Researcher: This site on a Clan AA aspartic protease from the TACK group mixes nonpolar side chains with acidic loops and exposed backbone. A binder has to cover the greasy parts while giving polar groups partners to replace the water they lose.

The target sequence is: MGVRVRIRVVLKNGKSLGTVALVNTGFEAPVAQLLLPVKAAEQLGLWPNLPDEAVVEIYDTAGGPTRVYKIPSGAGVSILTEEGESRRVLSDIVISHIEVEALISDKLAEELVLTIEKPGEGLWRFRGEEKERRSEKPEYWM

The starting minibinder, of 91 residues, is: NAVFSPADPGSFSVTLGEFKKFAKVLKEKALQAARRAFPSDPKPLRDVLEAFRLEREGKYPEAFALFQAVGNMPGAQEKMRAFVAELRRAL

A model of the two together, with the target as the first chain:
Amino acid sequence: MGVRVRIRVVLKNGKSLGTVALVNTGFEAPVAQLLLPVKAAEQLGLWPNLPDEAVVEIYDTAGGPTRVYKIPSGAGVSILTEEGESRRVLSDIVISHIEVEALISDKLAEELVLTIEKPGEGLWRFRGEEKERRSEKPEYWM
Amino acid sequence: NAVFSPADPGSFSVTLGEFKKFAKVLKEKALQAARRAFPSDPKPLRDVLEAFRLEREGKYPEAFALFQAVGNMPGAQEKMRAFVAELRRAL
């Protein structure tokens, strides 16, 4: 169980995608990263036609080591709320075959200024704001 | 263990753009360089040749992943670096 937020992902070429992403406390990359399922990457035009700066990396997961395709500094990411769009944060894009929803790394969550207030109740807020917000329903890319 | 984290921060890496250049420019030279890099190692040599074959078929993510995987094979990393250095000089 975790907190889900609505995000906007904007590529350098201006293509964008709105989706719900899980704030995953176990996604411990050293920099801000957004994991996208292959189907979401397809909609952004990143799969199978990966950009030339892409690299292949091995990530440790609960199911063992897996290959991912990383696009360093691949997109700007912002949170969408009823009041509007948050500050856009530069993030790596990581494309995974094994996930069906977008995942926000710990570092990306920090840069998006997300605070998990009550994870069991799905409550979060922006740091420094008093307004608590509820988790979105998951969106799966199948 | 974390749900997602990089397994090896020092792993061998090339970009897709470099791989495409290697595959496009150097048929005979790339083959000869691969044979020089892996003279007694039939699996790394076979995998490199297969990666180039997949690239020619337009299967870029599969080709690219296979090429990178050779650099992660036990005992192949330094040979792969030497191979890539030779390919970079040939560009």

Modeller: All structures and binding outcomes here are computed predictions, not measurements. The binder's N-terminal loop lies against target Phe27, Glu28 and Tyr59, the start of helix 1 meets target Asp52, and helix 3 covers target Val56 and Tyr69. Each candidate is made from, and compared with, the incumbent, the best design so far.

Researcher: Binder Phe64, in helix 3, rests against target Ala54, Val55 and Val56. Should I worry about p.Phe64Tyr?

Modeller: Yes, binding is predicted to worsen, and the candidate cannot be placed reliably. The added hydroxyl may lack a partner on this nonpolar patch.

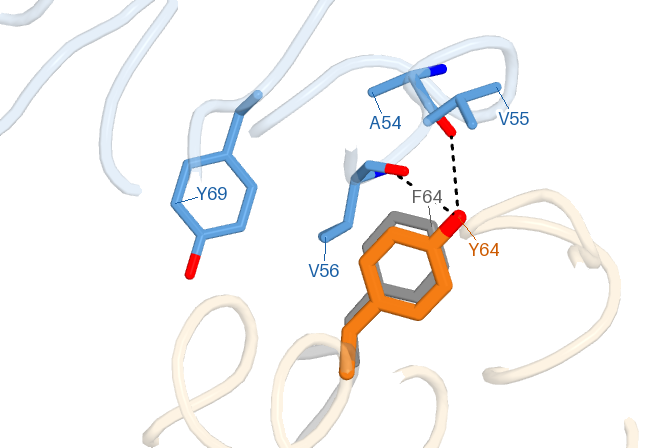
The p.Phe64Tyr site, with the old side chain in gray, the new in orange, and target Ala54, Val55, Val56 and Tyr69 in blue. The close-ups each come from a single predicted structure, whose polar contacts are dashed; the description keeps to bonds found in a majority of the models.

Researcher: Neighbouring binder Ala65 touches target Arg67 and Tyr69. Does p.Ala65Leu improve or spoil binding?

Modeller: It is predicted to improve it, so this candidate becomes the incumbent. Leucine meets the same residues, and binder Phe64 now reaches target Tyr69. The larger side chain probably fills space against the ring and the arginine's hydrocarbon stem.

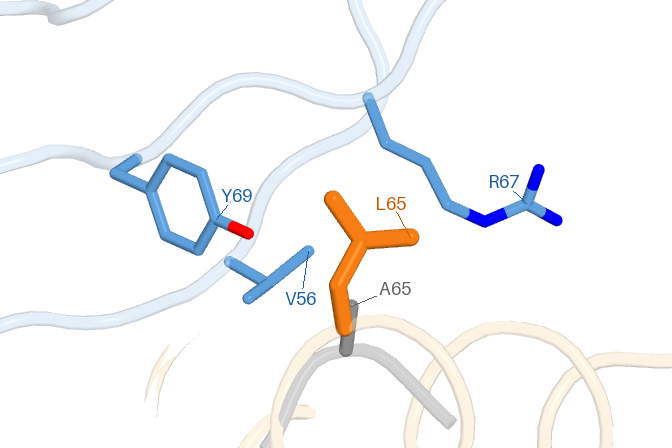
The p.Ala65Leu edit beside target Val56, Arg67 and Tyr69.

Researcher: Binder Leu16, in helix 1, contacts target Leu50 and Asp52, with backbone hydrogen bonds to Asp52 and Ala54. Briefly, what is the effect of p.Leu16Asn?

Modeller: Strongly negative in the prediction, with no dependable binding arrangement. A polar amide is probably a poor replacement against target Leu50.

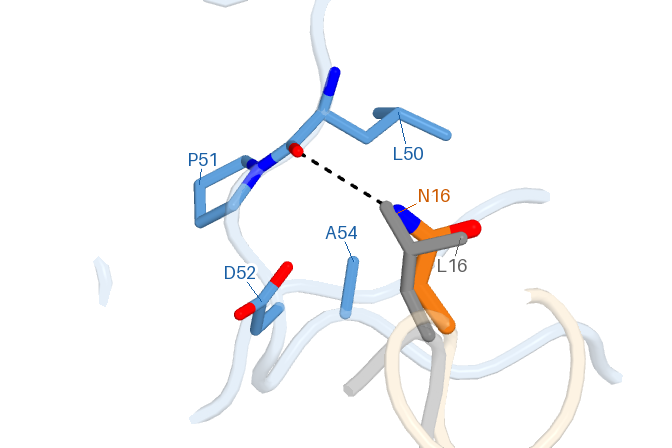
The p.Leu16Asn edit with target Leu50, Pro51, Asp52 and Ala54.

Researcher: Pro6, in the binder's N-terminal loop, leans on target Tyr59. Does binding go down after p.Pro6Lys?

Modeller: Yes, predicted binding goes down. Lysine only grazes target Glu28, and binder Pro61 loses its packing against target Leu50 and Tyr69. Proline's rigidity may help position the loop.

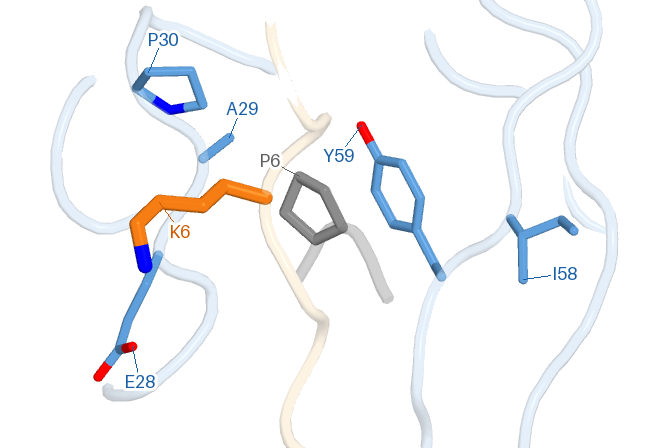
The p.Pro6Lys edit near target Glu28, Pro30 and Tyr59.

Researcher: In that loop, Phe4 sits among target Phe27, Leu35, Tyr59 and Thr61, and pairs backbones with Glu28. Is binding impaired by p.Phe4Met?

Modeller: Yes, severely, according to the prediction. Methionine keeps those contacts and adds a backbone hydrogen bond to target Gly26, so the contacts do not explain the loss.

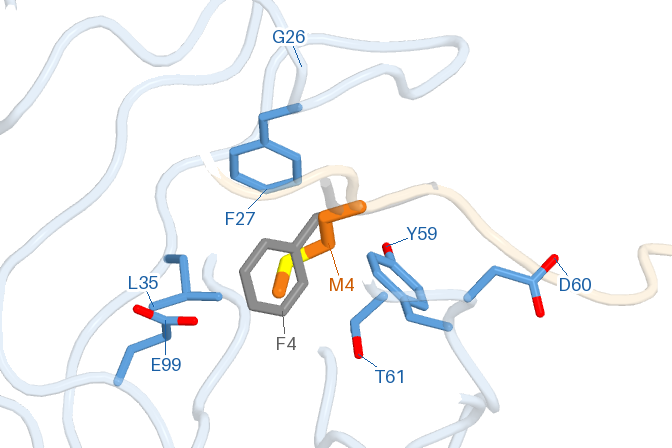
The p.Phe4Met edit among target Phe27, Leu35, Tyr59 and Thr61.

Researcher: Binder Lys20, in helix 1, forms a salt bridge with target Asp52. Might p.Lys20Asp wreck binding?

Modeller: Yes, binding is predicted to be far worse, and the binder's placement becomes uncertain. Reversing the charge probably turns attraction into repulsion.

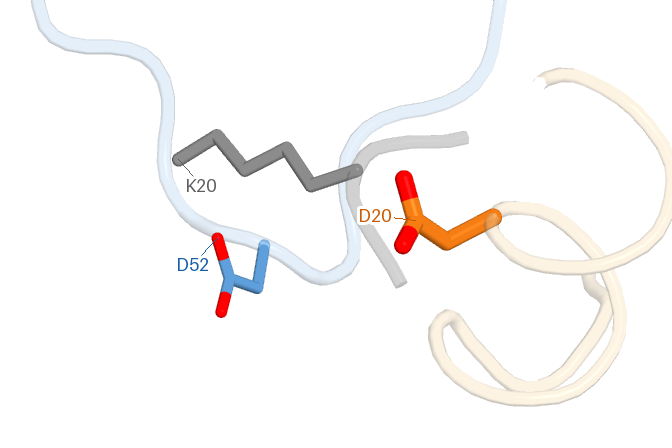
The p.Lys20Asp candidate laid onto the earlier design's pose, with target Asp52.

Researcher: Back at binder Leu16, against target Leu50 and Asp52, does p.Leu16Ile help or harm?

Modeller: It is expected to harm binding greatly, and no trustworthy complex emerges. Nonpolar character alone seems insufficient: isoleucine branches next to the backbone, which may disturb the hydrogen bonds there.

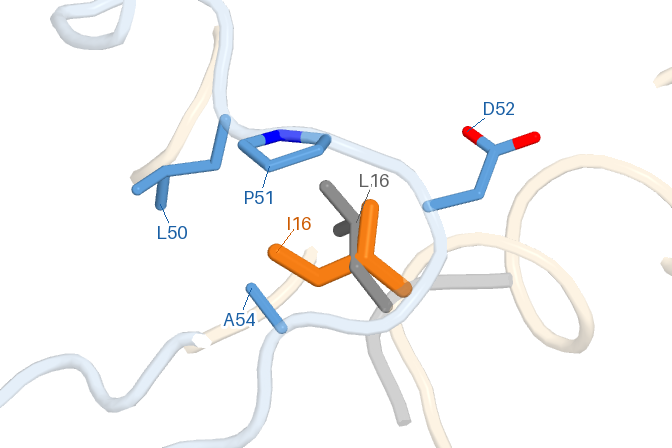
The p.Leu16Ile edit with target Leu50, Pro51, Asp52 and Ala54.

Researcher: And the short verdict on p.Lys20Leu, at the binder lysine paired with target Asp52?

Modeller: Strongly negative for predicted binding, again without a reliable placement. Since neutral and acidic replacements both do badly, the salt bridge itself probably matters.

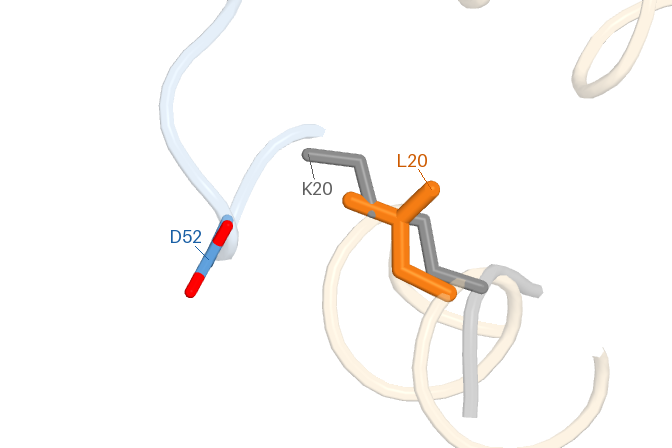
The p.Lys20Leu edit beside target Asp52.

Researcher: Binder Gly17, in helix 1, makes a backbone hydrogen bond to target Asp52. Does binding fall with p.Gly17Lys?

Modeller: Yes, computed binding falls sharply, and the geometry is uncertain. A positive charge near an acid is no guarantee of a gain. Glycine may let the two backbones approach more easily.

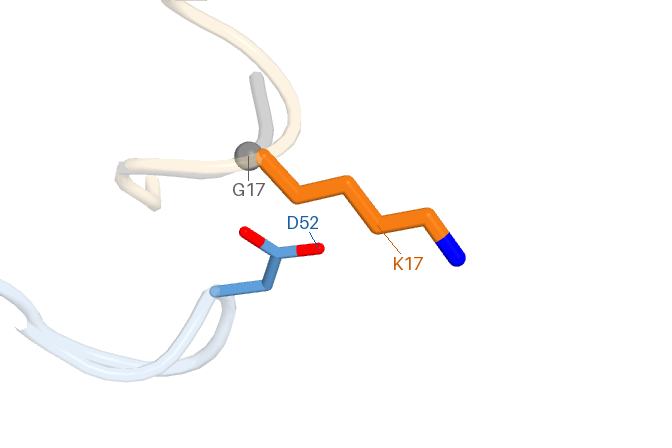
The p.Gly17Lys edit beside target Asp52.

Researcher: Binder Ala69, in helix 3, lies against target Arg67. Does p.Ala69Tyr impair binding?

Modeller: Yes, the predicted impairment is large. The new tyrosine hardly reaches that arginine, suggesting that the ring cannot settle where the methyl group fits.

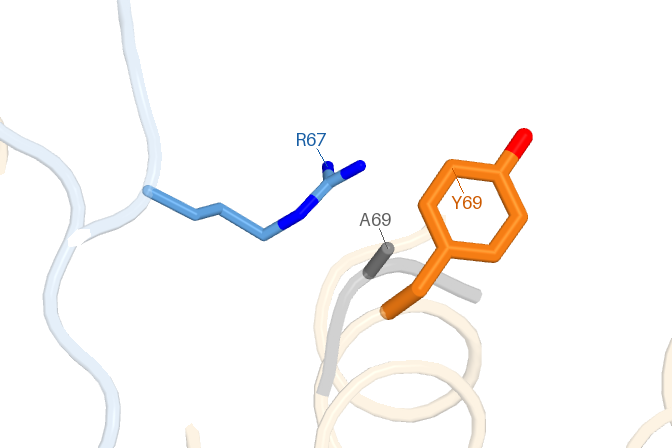
The binder's p.Ala69Tyr edit beside target Arg67.

Researcher: Binder Thr15, just before helix 1, contacts target Glu53. Is p.Thr15Ile cause for concern?

Modeller: Yes, modelled binding is much worse, with no convincing docked arrangement. Threonine's hydroxyl can cap the start of a helix, and isoleucine may remove such support.

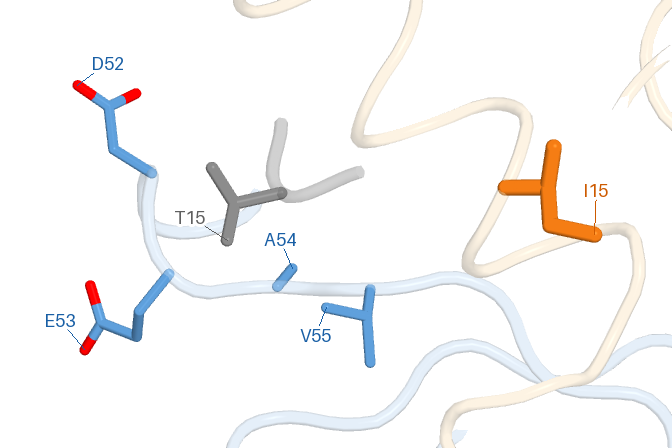
The p.Thr15Ile candidate laid onto the earlier design's pose, with target Asp52, Glu53, Ala54 and Val55.

Researcher: The incumbent's Leu65 covers target Arg67 and Tyr69. Does p.Leu65Lys tend to strengthen or weaken binding?

Modeller: It is predicted to weaken it greatly. Lysine keeps the arginine contact but loses the tyrosine, and putting two positive charges together probably adds a penalty.

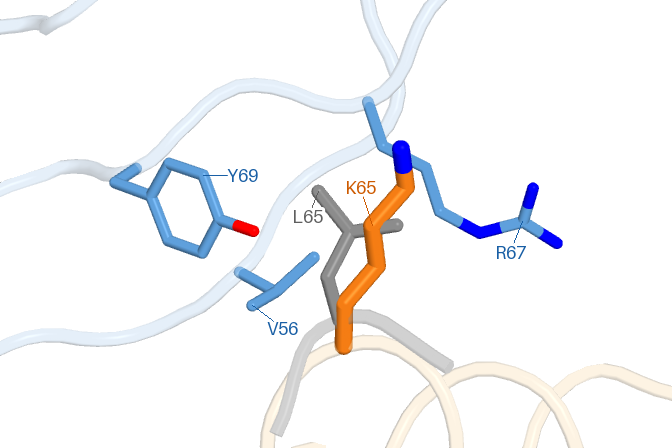
The p.Leu65Lys edit with target Val56, Arg67 and Tyr69.

Researcher: Binder Ser13, a loop residue, only brushes target Val55 and Val56. What is the effect of p.Ser13Ala?

Modeller: Very negative, as computed. Alanine has no persistent target contact, and binder Phe64 loses target Tyr69. The hydroxyl may shape the loop, though such light contacts explain little.

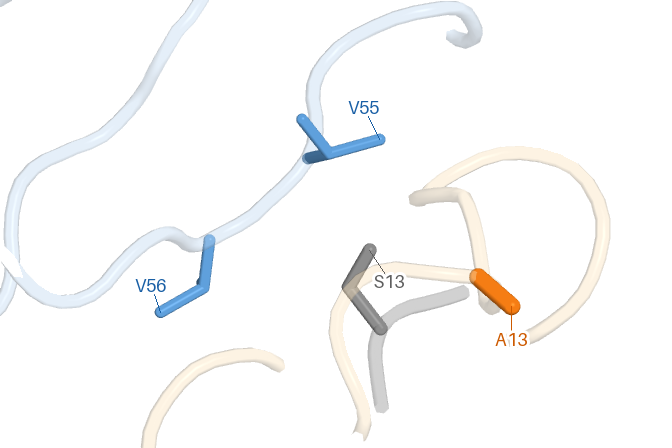
The p.Ser13Ala edit near target Val55 and Val56.

Researcher: Binder Phe64 currently spans target Ala54, Val55, Val56 and Tyr69. Does binding drop after p.Phe64Ile?

Modeller: Yes, a steep drop is predicted. Isoleucine retains only target Val56, and binder Pro61 loses target Trp47, Pro48 and Leu50. Binder Leu65 gains target Ile58 and binder Gln68 bonds to the target's Val56 backbone, but these apparently cannot replace the ring's broad coverage.

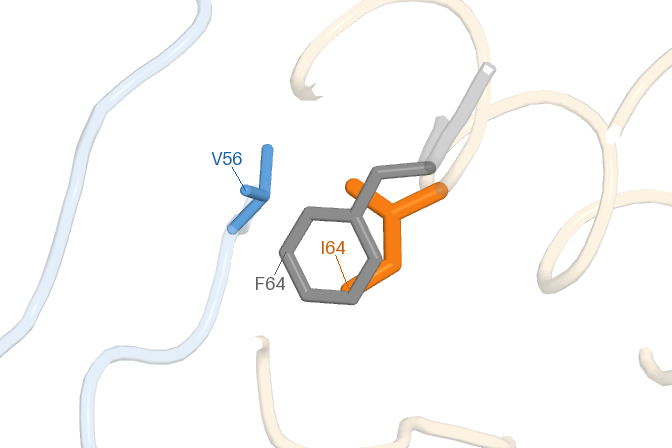
The p.Phe64Ile edit by target Val56, with the old binder laid onto the new pose.

Researcher: Binder Phe4 contacts target Phe27, Leu35, Tyr59 and Thr61, while binder loop residue Val14 skims target Ala54 and Val55. Is binding impaired by p.Phe4Glu/p.Val14Ile?

Modeller: Not at all; it is predicted to be enhanced, and both edits join Leu65 in the incumbent. The binder shifts. Its Glu4 keeps the backbone bond to target Glu28, lies against Ala29, Pro30 and Tyr59, hydrogen bonds to Gln33 and Tyr59, and forms a salt bridge with Lys70, although target Glu57 brings a like charge close. Binder Ile14 still only skims the same pair.

Binder Asn1 now touches target Gly26, while binder Ala2 and Val3 engage target Glu28. In exchange, binder Ser5 and Ala7 lose backbone bonds to target Asp60 and Ile58, and binder Pro6 leaves target Tyr59. The new polar network plausibly helps, but neither edit can be credited alone.

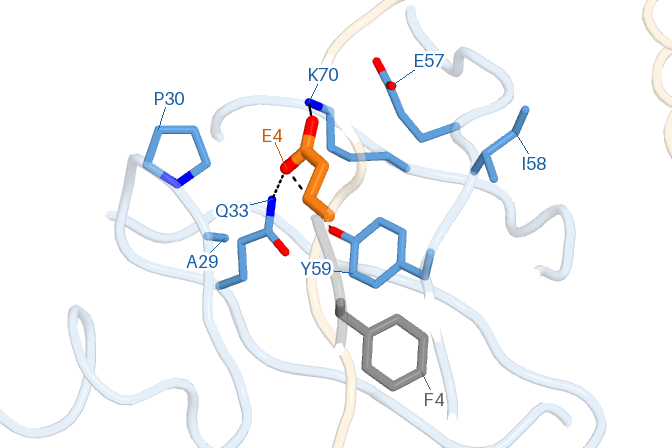
The p.Phe4Glu edit with target Gln33, Glu57, Tyr59 and Lys70, the old binder laid onto the new pose.

Researcher: Binder Ala2 now touches target Phe27 and makes backbone hydrogen bonds with Gly26 and Glu28. Should p.Ala2Leu worry me?

Modeller: No, it is expected to enhance binding, and it is carried forward. Leucine keeps those contacts and adds target Tyr59. It probably covers some of the aromatic surface that binder Phe4 occupies in the starting design.

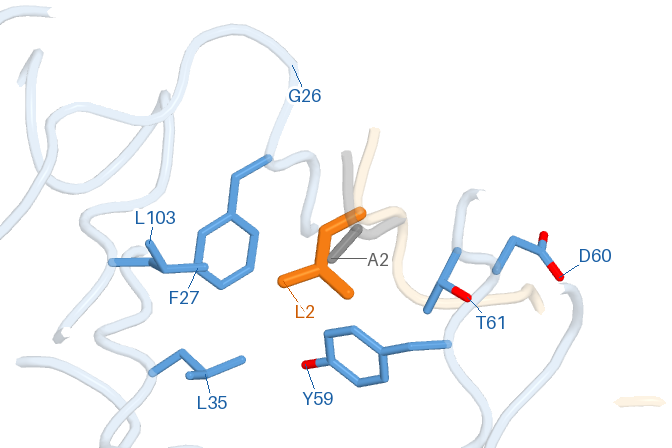
The p.Ala2Leu edit among target Gly26, Phe27, Leu35 and Tyr59.

Researcher: Binder Lys24, in helix 1, has no lasting contact with the target. Does p.Lys24Arg improve or spoil binding?

Modeller: It spoils predicted binding badly. Arginine finds no steady target partner either, while binder Leu65 gains target Val56 and binder Asn72 hydrogen bonds to target Arg67. These changes do not account for the result.

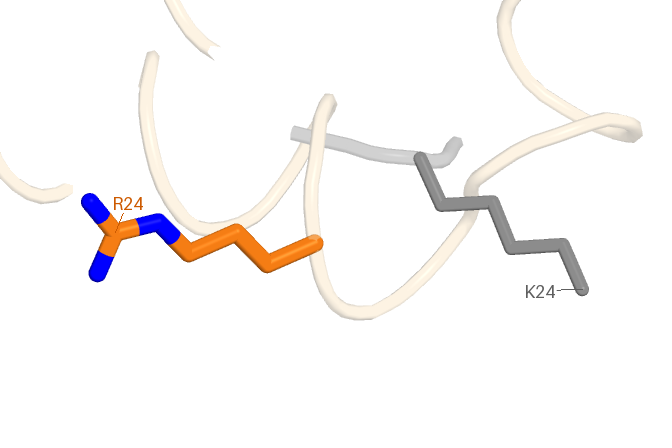
The p.Lys24Arg edit, with the old binder laid onto the new pose and no target residue close enough to draw.

Researcher: Binder Leu16 meets target Leu50 and Asp52, and binder Phe64 covers target Ala54 to Val56 and Tyr69. In brief, what does p.Leu16Phe/p.Phe64Leu do?

Modeller: The predicted effect is negative. Binder Phe16 preserves the packing and backbone bonds, but binder Leu64 holds only target Val56. Binder Thr15 gains target Val55, and binder Ala69 loses target Arg67. Reduced coverage at position 64 is a plausible cause, though the edits are not separated.

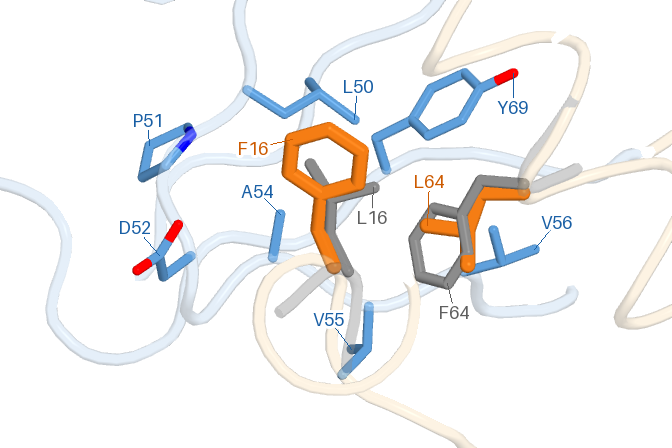
The p.Leu16Phe/p.Phe64Leu edits with target Leu50, Asp52, Ala54, Val56 and Tyr69.

Researcher: Binder Glu4 bonds to target Glu28, Gln33, Tyr59 and Lys70, and binder Gly17 to target Asp52. Does binding go down with p.Glu4Asn/p.Gly17Arg?

Modeller: Yes, far down in the prediction. Binder Asn4 makes only glancing contacts, binder Leu2 loses its backbone bonds to target Gly26 and Glu28, and binder Val3 leaves that glutamate. Binder Arg17 keeps the backbone bond and rests against target Asp52. This suggests trouble in the N-terminal loop, without isolating either edit.

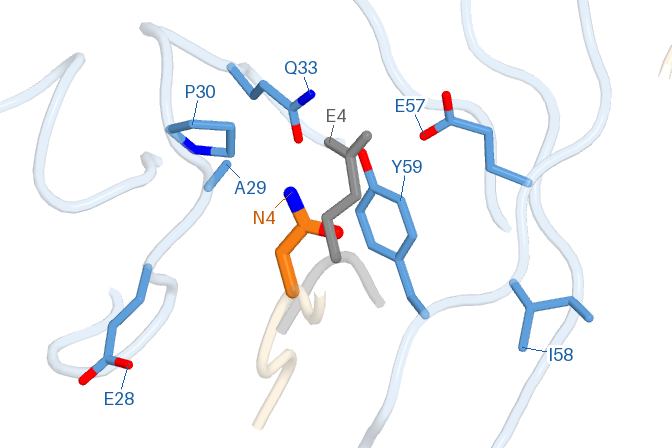
The p.Glu4Asn edit near target Glu28, Ala29, Gln33 and Tyr59.

Researcher: Which design is best overall?

Modeller: The incumbent carrying p.Ala2Leu/p.Phe4Glu/p.Val14Ile/p.Ala65Leu. It is predicted to bind far better than the start, with a confidently modelled interface.

Its sequence is: NLVESPADPGSFSITLGEFKKFAKVLKEKALQAARRAFPSDPKPLRDVLEAFRLEREGKYPEAFLLFQAVGNMPGAQEKMRAFVAELRRAL

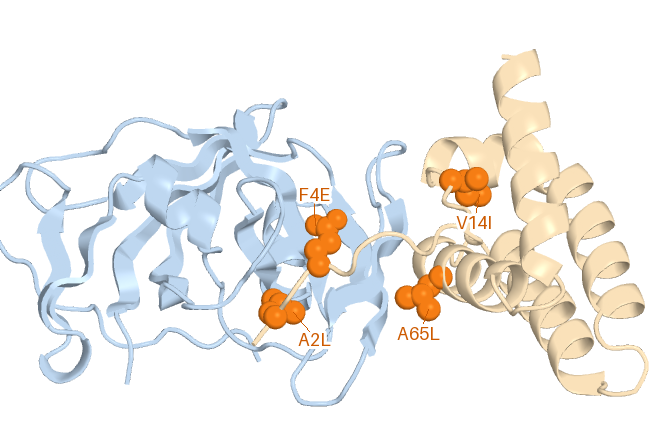
The whole final complex, with the target pale blue, the binder pale orange, and side chains that differ from the start as orange spheres.

Researcher: What does this target want from a binder?

Modeller: The predictions favor an N-terminal loop that pairs with the target backbone at Gly26, Glu28, Ile58 and Asp60. Binder Leu2 supplies nonpolar cover for target Phe27 and Tyr59, while binder Glu4, introduced together with Ile14, offers a carboxylate to target Gln33, Tyr59 and Lys70.

Around target Asp52, they favor keeping the binder's Thr15, Leu16, Gly17 and positively charged Lys20. In helix 3, they favor Pro61 against target Trp47 and Pro48, a plain phenyl ring at binder position 64, leucine at 65 and a small residue at 69.

They argue against removing the binder's charge at 20, putting a polar or beta-branched residue at 16, shrinking or hydroxylating the ring at 64, or adding positive charge at 65. They also favor retaining binder Ser13 and Lys24, where even conservative edits fare badly despite little or no target contact.